Engineer: Which surface of the target, a DUF3870 domain-containing protein from Eubacteriales, does this nanobody cover?

The target is: MDYSPDTVFITGQARPAKEDAISLVHGVFYLGLIVDRKTGRIEDAQCNTILPMTDRFVHSLIVGKRLVEDMEELEKIIRSRYFALTQRALLASLKDARNQYLNLCRREEKI

The starting nanobody is: QVQLVESGGGLVQPGRSLRLSCAASGYTVRINYNAWYRQAPGKQRELVASILPGGRTYYADSVKGRFTISRDNGKNTVYLQMNSLKPEDTAVYYCNVDGKGYWGQGTQVTVSS

Computed backbone of the complex, before any changes:
């Protein structure tokens, strides 16, 4: 199914720990989100990890949550279920994406 | 530089109303994320209500339909109207801007017979 016209693509990024496999291949942890601009709900997610199961698992944890209002819940879920060297990078990239979404909201307010 | 001052808390009977105020200086309420959190003794702080740039509001399920967040951009102030108060609403209420960086001192709300 195609994404609703109300959705936007937002990215977040962070530097992973030097020892992470992503640091050896990419240098940056990258999180892509499809977000409903009106509600802030995460409709889809993908990160630039090496294993496809990592992408599916991260997707399962965060899709359906609101990027702003549910951030504390997202932090708890990730800390309790995502035991990988990229845990801090995932959390930082989510917060980076939240900031990008808030900037979108600010631009719309000025109009 | 940023200051948030909460007021309007107190002791009230169940079923009554209170209006909390959060007067802000050093930032502009209209273009920022504003939220009310609460923390009861021995419990984790929880998000109660928020208002985004653009005016979208969110309410925790426990307060939906009873509480209303609003703002007065002219006074640079955020409000929480709390109706039909219950003993479970007893907590210190905090206003917050941009998530983690700026917090007020809190105002106590006690709902008791």
């Amino acid at each position: 199914m195609d994404y609703s016209p109300d959705t936007v693509f937002i990215t977040g990024q962070a530097r992973p720990a030097k020892e992470d496999a992503i640091s050896l291949v990419h240098g940056v942890f990258y999180l892509g989100l499809i977000v409903d601009r009106k509600t802030g709900r995460i409709e889809d997610a993908q990160c630039n990890t090496i294993l496809p199961m990592t992408d599916r698992f991260v997707h399962s944890l965060i899709v359906g949550k609101r990027l702003v209002e549910d951030m504390e819940e997202l932090e708890k879920i990730i800390r309790s279920r995502y035991f990988a060297l990229t845990q801090r990078a995932l959390l930082a990239s989510l917060k980076d994406a939240r900031n990008q979404y808030l900037n979108l909201c600010r631009r719309e307010e000025k109009i | 530089q940023v200051q948030l001052v909460e007021s309007g808390g107190g002791l009230v009977q169940p079923g009554r109303s209170l209006r909390l105020s959060c007067a802000a200086s050093g930032y502009t309420v209209r273009i920022n994320y504003n939220a009310w959190y609460r923390q009861a003794p021995g419990k984790q702080r929880e998000l109660v209500a928020s208002i985004l740039p653009g005016g979208r509001t969110y309410y925790a399920d426990s307060v939906k339909g009873r509480f209303t967040i609003s703002r007065d951009n002219g006074k640079n102030t955020v409000y929480l109207q709390m109706n039909s108060l219950k003993p479970e609403d007893t907590a210190v209420y905090y206003c917050n801007v941009d998530g983690k960086g700026y917090w007020g001192q809190g105002t106590q709300v006690t709902v008791s017979s």

Analyst: It covers a helical face bearing the target's Tyr101, Cys105, Arg106 and Glu109, and neighbouring loops carrying Lys38, Thr39, Arg66, Val68 and Glu69. Numbering runs sequentially along each chain, without an antibody scheme. Every structure and outcome here is a prediction, with no measured affinity behind it.

Engineer: The first trial is D98N. The binder's Asp98, in CDR3, has no steady target contact. Does the substitution do anything to predicted binding?

Analyst: Yes, it weakens it, and no reliable pose emerges. The amide removes a negative charge near the target's Arg106, which may matter, but the contacts don't explain the loss. The starting design remains the baseline, the best so far.

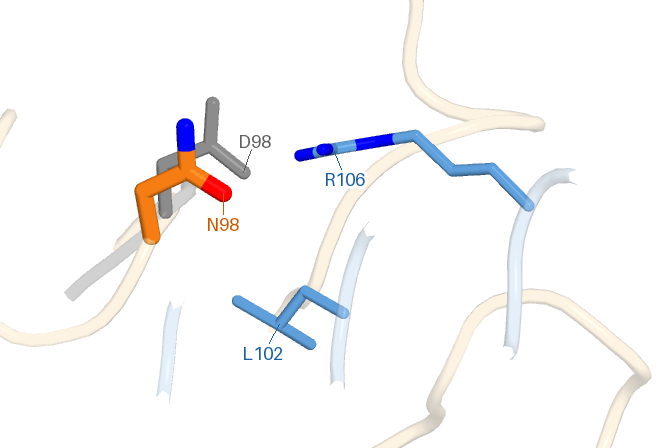
D98N near the target's Leu102 and Arg106, with the old side chain gray, the new one orange and target residues blue. Here and below, any dashes link polar atoms that lie close in one sampled model; the text follows the consensus of the predictions, so the two can differ.

Engineer: In the binder's CDR1, Tyr33 rests on the target's Val68, while in CDR2 the Gly54 backbone hydrogen-bonds to Glu109. Should I expect Y33L+G54F to leave binding intact or change it?

Analyst: Expect a change for the worse, with the binder's placement uncertain. A phenyl ring may crowd the helix where glycine fits, though this trial cannot separate the two substitutions.

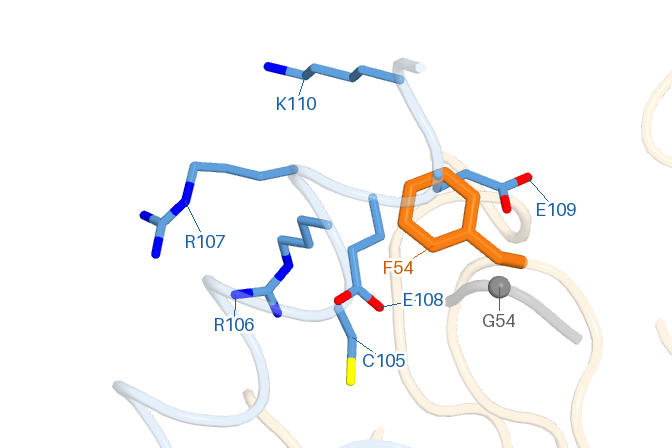
G54F laid onto the baseline pose, beside the target's Cys105 through Lys110.

Engineer: G54F+Y58F alters that glycine again, along with the binder's Tyr58, which lies against the target's Arg66 and Glu69. Does it tend to improve or spoil binding?

Analyst: It is predicted to spoil it, leaving no trustworthy pose. G54F is common to both losses, which makes it a suspect, but the missing tyrosine hydroxyl could also count.

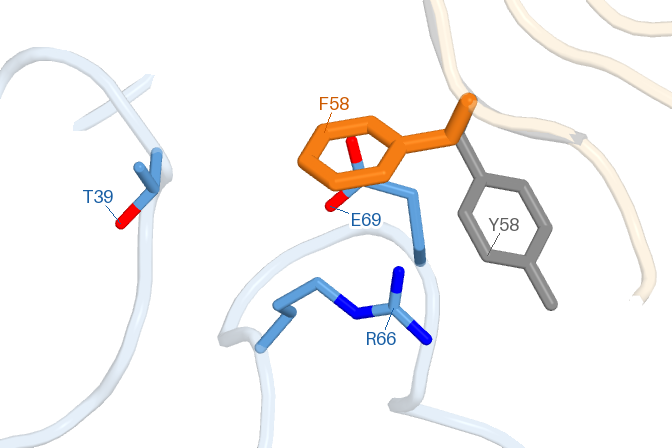
Y58F laid onto the baseline pose, near the target's Thr39, Arg66 and Glu69.

Engineer: I31D+Y58W replaces the same tyrosine and the binder's Ile31, whose backbone hydrogen-bonds to the target's Arg106. In what direction, if any, would binding move?

Analyst: Downward in the prediction, with no settled interface. Aspartate gives up a hydrophobic side chain and tryptophan needs more room, so either could be responsible.

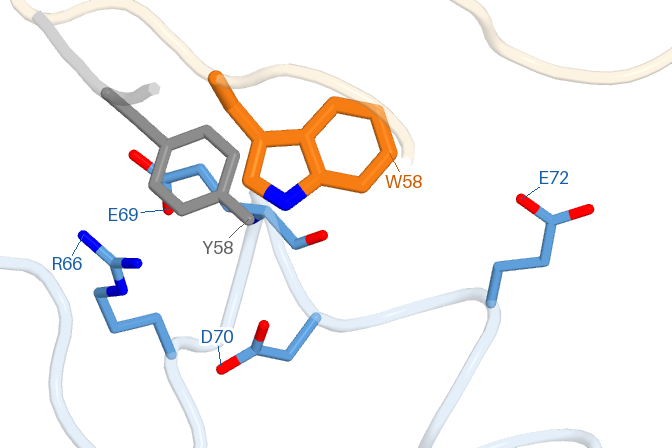
Y58W with the target's Arg66, Glu69, Asp70 and Glu72.

Engineer: The binder's Pro53, in CDR2, sits against the target's Cys105 and Arg106. Would P53V make a stronger or weaker binder?

Analyst: Weaker, as modelled, and the pose becomes doubtful. Valine is similar in size but lacks the ring that restrains the backbone, so proline probably helps shape this loop.

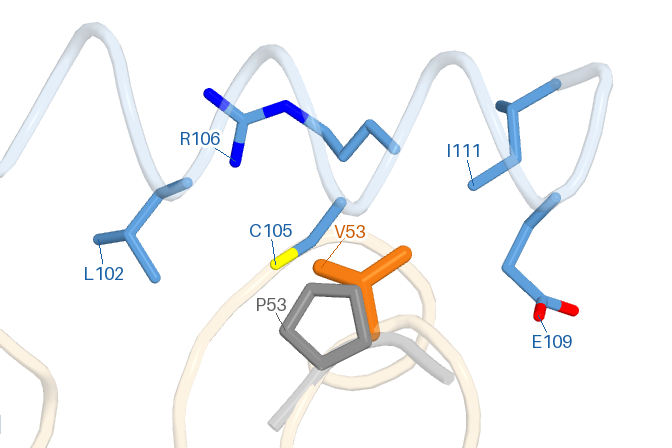
P53V among the target's Leu102, Cys105, Arg106 and Glu109.

Engineer: G54R+K100E changes the glycine bonded to the target's Glu109 and the binder's Lys100, a CDR3 residue without a lasting contact. Does it affect binding at all?

Analyst: Yes, predicted binding weakens, and no dependable pose appears. Arginine might seem suited to the nearby glutamates, yet every variant replacing Gly54 has lost ground. Space may be tight, although the charge reversal at 100 confounds this.

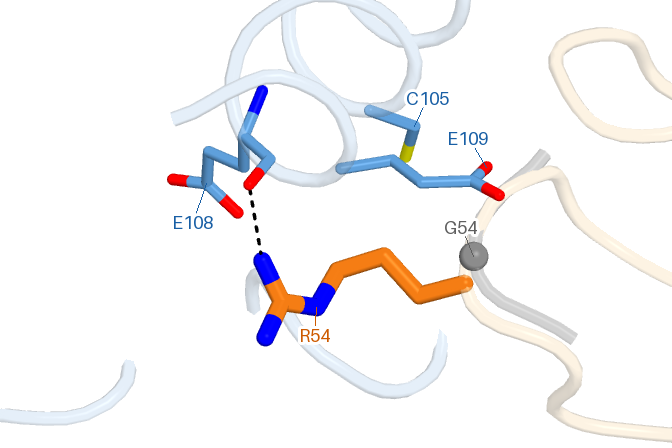
G54R beside the target's Cys105, Glu108 and Glu109.

Engineer: The binder's Leu52, in CDR2, only grazes the target's Val68, Glu69, Tyr101 and Leu102. Should I expect L52H to preserve binding or change it?

Analyst: The prediction changes for the worse, without a clear binding geometry. Histidine may bring polar atoms into this recess while lacking the reach to pair them.

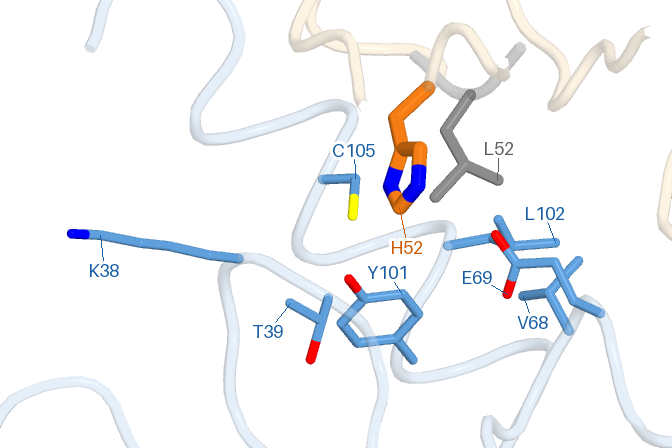
L52H surrounded by the target's Lys38, Thr39, Val68, Glu69, Tyr101 and Leu102.

Engineer: Does D98Y, at the binder aspartate with no steady partner, tend to help or spoil binding?

Analyst: It tends to spoil it in the model, which cannot place the binder reliably. Like asparagine, tyrosine removes the charge, hinting at a longer-range attraction to the target's Arg106.

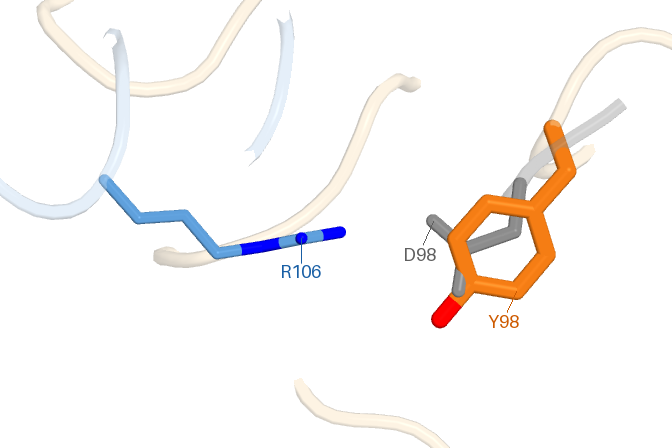
D98Y near the target's Arg106.

Engineer: Next is Y33F+R56Y. The binder's Tyr33 touches the target's Val68. Its Arg56, in CDR2, lies along Lys38 and Thr39, hydrogen-bonds to the Lys38 backbone and Tyr101, and forms a salt bridge with Glu69. Which way would binding move?

Analyst: Predicted binding stays about level, so the baseline stands. Phe33 contacts Val68 and Glu69, Tyr56 leans on Lys38 and hydrogen-bonds to Glu108, and the binder's Arg30 meets the target's Ile111. These gains may offset the arginine's lost bonds.

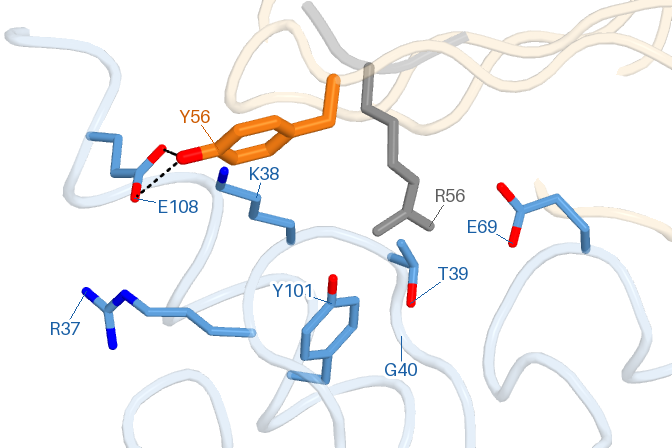
R56Y with the target's Lys38, Thr39, Glu69, Tyr101 and Glu108.

Engineer: If R56Q alone replaced that arginine, with its bonds to the target's Lys38, Glu69 and Tyr101, would the binder be stronger or weaker?

Analyst: Weaker by prediction, with no convincing pose. Glutamine cannot form the salt bridge and presumably lacks the compensating packing of an aromatic ring.

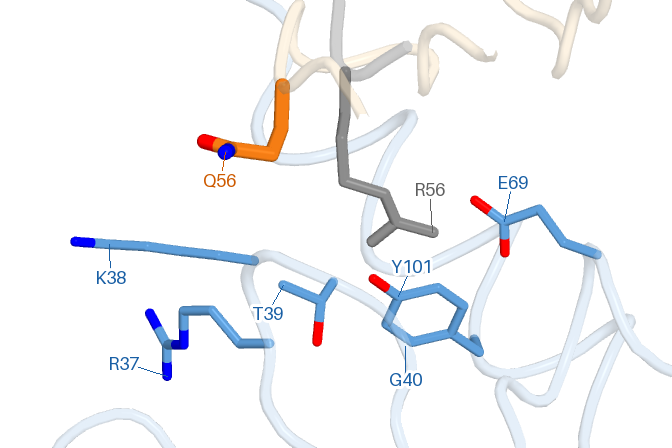
R56Q near the target's Lys38, Thr39, Glu69 and Tyr101.

Engineer: P53I returns to the binder proline against the target's Cys105 and Arg106. Does it do anything to binding?

Analyst: Yes, computed binding weakens and the placement is unreliable. A larger hydrophobic group fails as valine did, again suggesting that proline's shape matters.

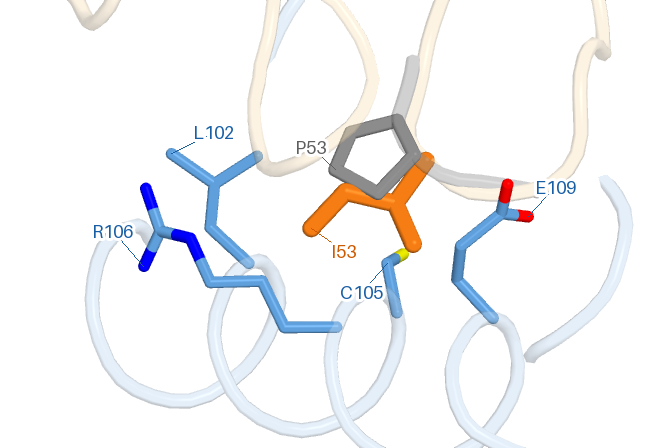
P53I laid onto the baseline pose, by the target's Leu102, Cys105, Arg106 and Glu109.

Engineer: L52R+R56H changes the binder's loosely touching leucine and the arginine paired with the target's Glu69. Should I expect binding to hold or change?

Analyst: Expect a change for the better, and this becomes the baseline. Arg52 takes over the Glu69 salt bridge, hydrogen-bonds to Tyr101 and the Thr39 backbone, and presses against Tyr101 and Cys105. His56 rests on Lys38 and hydrogen-bonds to Glu108. The binder's framework Arg45 loses its salt bridge with Glu72. The pair seems to relocate the positive charge while adding a ring, though neither substitution is tested alone.

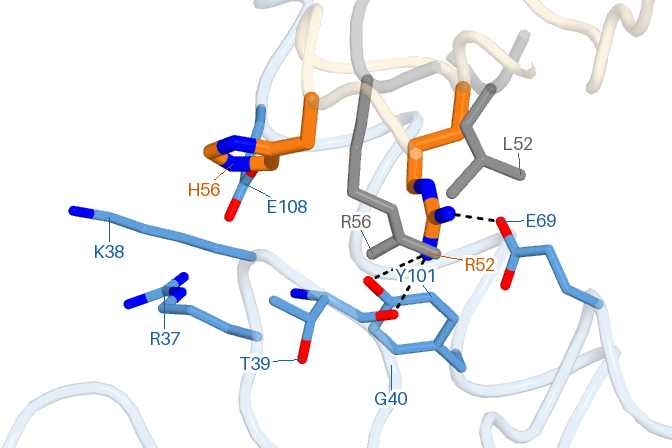
L52R+R56H with the target's Lys38, Thr39, Glu69, Tyr101 and Glu108.

Engineer: On that baseline, P53T+Y58W replaces the binder's proline against Cys105 and Arg106 and its tyrosine against Arg66 and Glu69. Does it improve or spoil binding?

Analyst: It is predicted to spoil it badly, with no credible pose. Threonine may loosen the loop and tryptophan may crowd the target, but their shares are unknown.

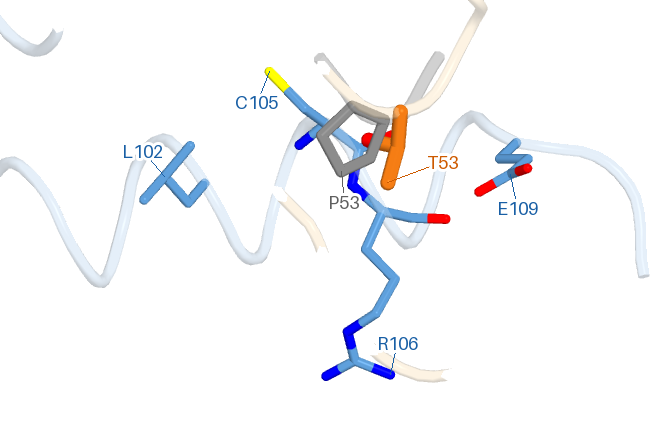
P53T beside the target's Leu102, Cys105, Arg106 and Glu109.

Engineer: R52D+P53Q alters the binder's new arginine, bonded to the target's Thr39, Glu69 and Tyr101, and that same proline. Where would binding go?

Analyst: Sharply downward in the model, with the interface unresolved. Aspartate would face Glu69 with a like charge, and losing proline probably adds to the damage.

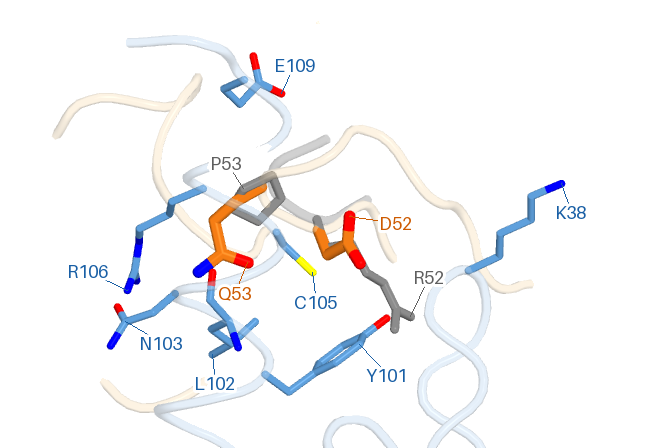
R52D+P53Q laid onto the baseline pose, near the target's Lys38, Tyr101, Cys105 and Arg106.

Engineer: The binder's Ile31 now packs against the target's Arg106 as well as bonding to it, and Tyr33 covers Val68 and Glu69. Would I31A+Y33K be stronger or weaker?

Analyst: Much weaker, as predicted, and no firm pose remains. Alanine offers less packing surface, and lysine puts a charge against hydrophobic Val68. Either could contribute.

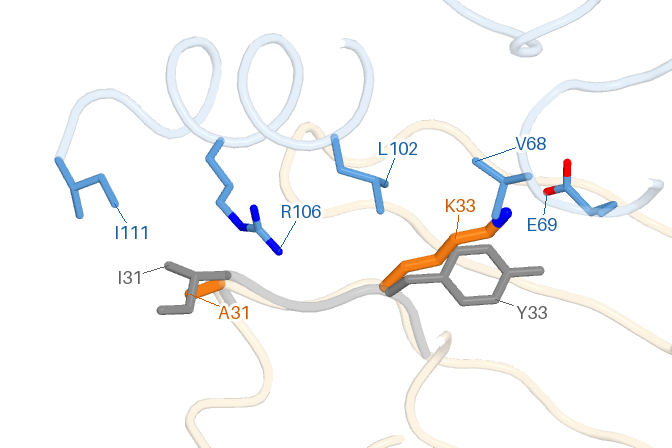
I31A+Y33K laid onto the baseline pose, with the target's Val68, Glu69, Leu102 and Arg106.

Engineer: Does Y33L by itself, replacing the binder's ring over Val68 and Glu69, do anything to binding?

Analyst: Yes, it greatly strengthens predicted binding and joins the baseline. Leu33 keeps both contacts. The binder's Asn32 gains a hydrogen bond to Arg106, its Tyr37 gains one to the Glu69 backbone, and Arg45 recovers Glu72, while Arg52 loses its packing on Tyr101 and His56 its bond to Glu108. A smaller hydrophobic residue may let the surfaces settle together. The earlier loss with Y33L may therefore reflect G54F, although that baseline differed.

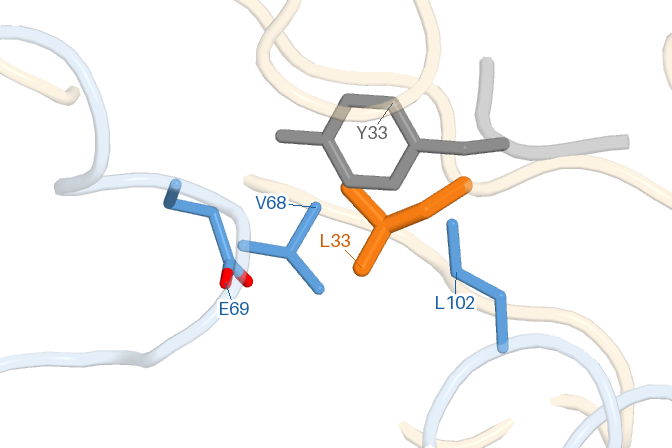
Y33L against the target's Val68, Glu69 and Leu102.

Engineer: The binder's Arg52 now engages the target's Lys38, Thr39, Glu69 and Tyr101, and its Gly99 backbone in CDR3 bonds to the target's Arg98. Should I expect R52W+G99F to leave binding intact?

Analyst: Expect it to become far worse, with no reliable placement. Tryptophan cannot reproduce the arginine's charged network, and phenylalanine may strain CDR3. The trial doesn't tell these apart.

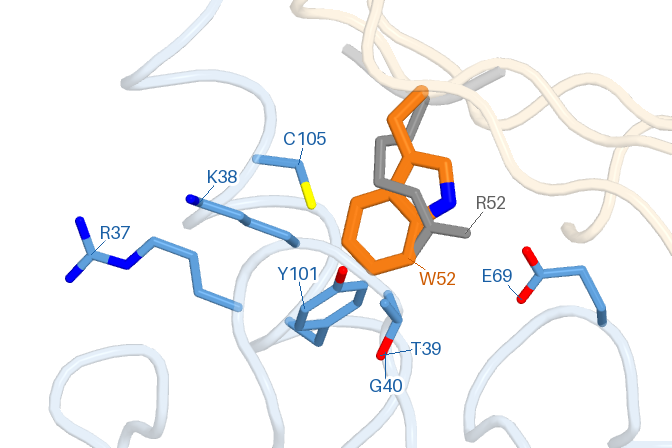
R52W laid onto the baseline pose, among the target's Lys38, Thr39, Glu69, Tyr101 and Cys105.

Engineer: Does I31W, at the binder isoleucine that packs and bonds with the target's Arg106, tend to improve or spoil binding?

Analyst: It is predicted to improve it and is carried forward. Trp31 keeps the backbone bond and spreads across Arg106, Glu109 and Lys110, probably covering the nonpolar stems of those long side chains. The binder's Asp98 also gains a backbone hydrogen bond to the target's Arg98.

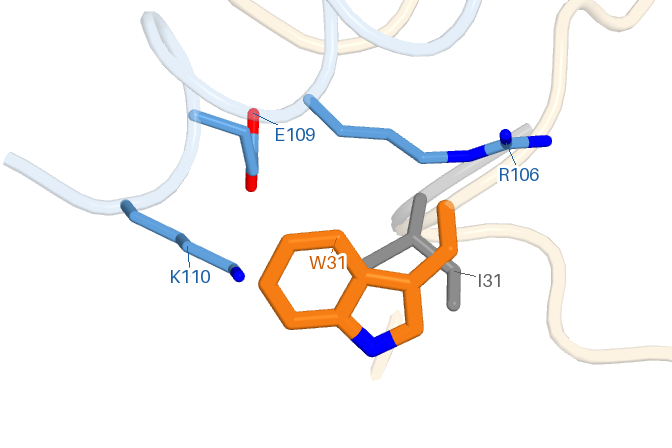
I31W beside the target's Arg106, Glu109 and Lys110.

Engineer: Besides that bond, the binder's Asp98 now touches the target's Leu102 and forms a salt bridge with Arg106, while its Lys100 brushes Glu72 and Arg98. In what direction would D98N+K100Q move binding?

Analyst: It stays put in the prediction, and the baseline is unchanged. Asn98 loses the salt bridge but keeps the backbone bond and Leu102 contact, and Gln100 remains marginal. D98N alone hurt the starting design, so either the improved interface tolerates it or K100Q compensates.

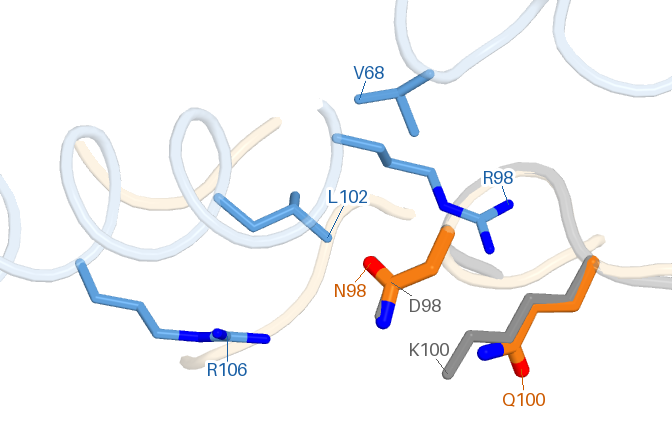
D98N+K100Q near the target's Val68, Arg98, Leu102 and Arg106.

Engineer: Which design comes out best overall?

Analyst: The one carrying I31W+Y33L+L52R+R56H, which has a confidently modelled interface and is predicted to bind far better than the start.

Its sequence is: QVQLVESGGGLVQPGRSLRLSCAASGYTVRWNLNAWYRQAPGKQRELVASIRPGGHTYYADSVKGRFTISRDNGKNTVYLQMNSLKPEDTAVYYCNVDGKGYWGQGTQVTVSS

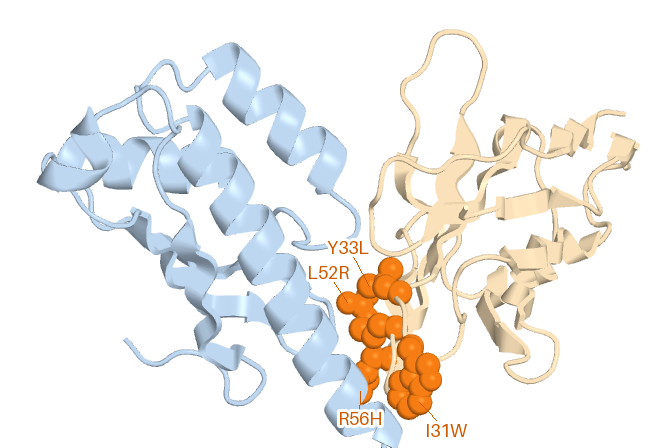
The final complex, with the target pale blue, the binder pale orange and the substituted side chains as orange spheres.

Engineer: What does this target want from a binder?

Analyst: The predictions favor arginine at binder position 52, reaching the target's Glu69, Tyr101 and the backbone of Lys38 and Thr39, paired with histidine at 56 against Lys38 and Glu108. They favor a compact hydrophobic residue at 33 over Val68 and a broad aromatic at 31 across Arg106, Glu109 and Lys110. In support, the binder's Arg30 and Arg71 pair with Glu109, and its framework Tyr37 and Trp103 bond to Glu69 and Glu72.

They also favor keeping Pro53 against the helix, along with Gly54 and Tyr58, though those two were only changed in combinations. Asp98 is the safer choice, even if its charge appears dispensable alongside K100Q in the improved interface. The changes to avoid are branched replacements for Pro53, bulk at 54, and removing the arginine that meets Glu69 without supplying other contacts.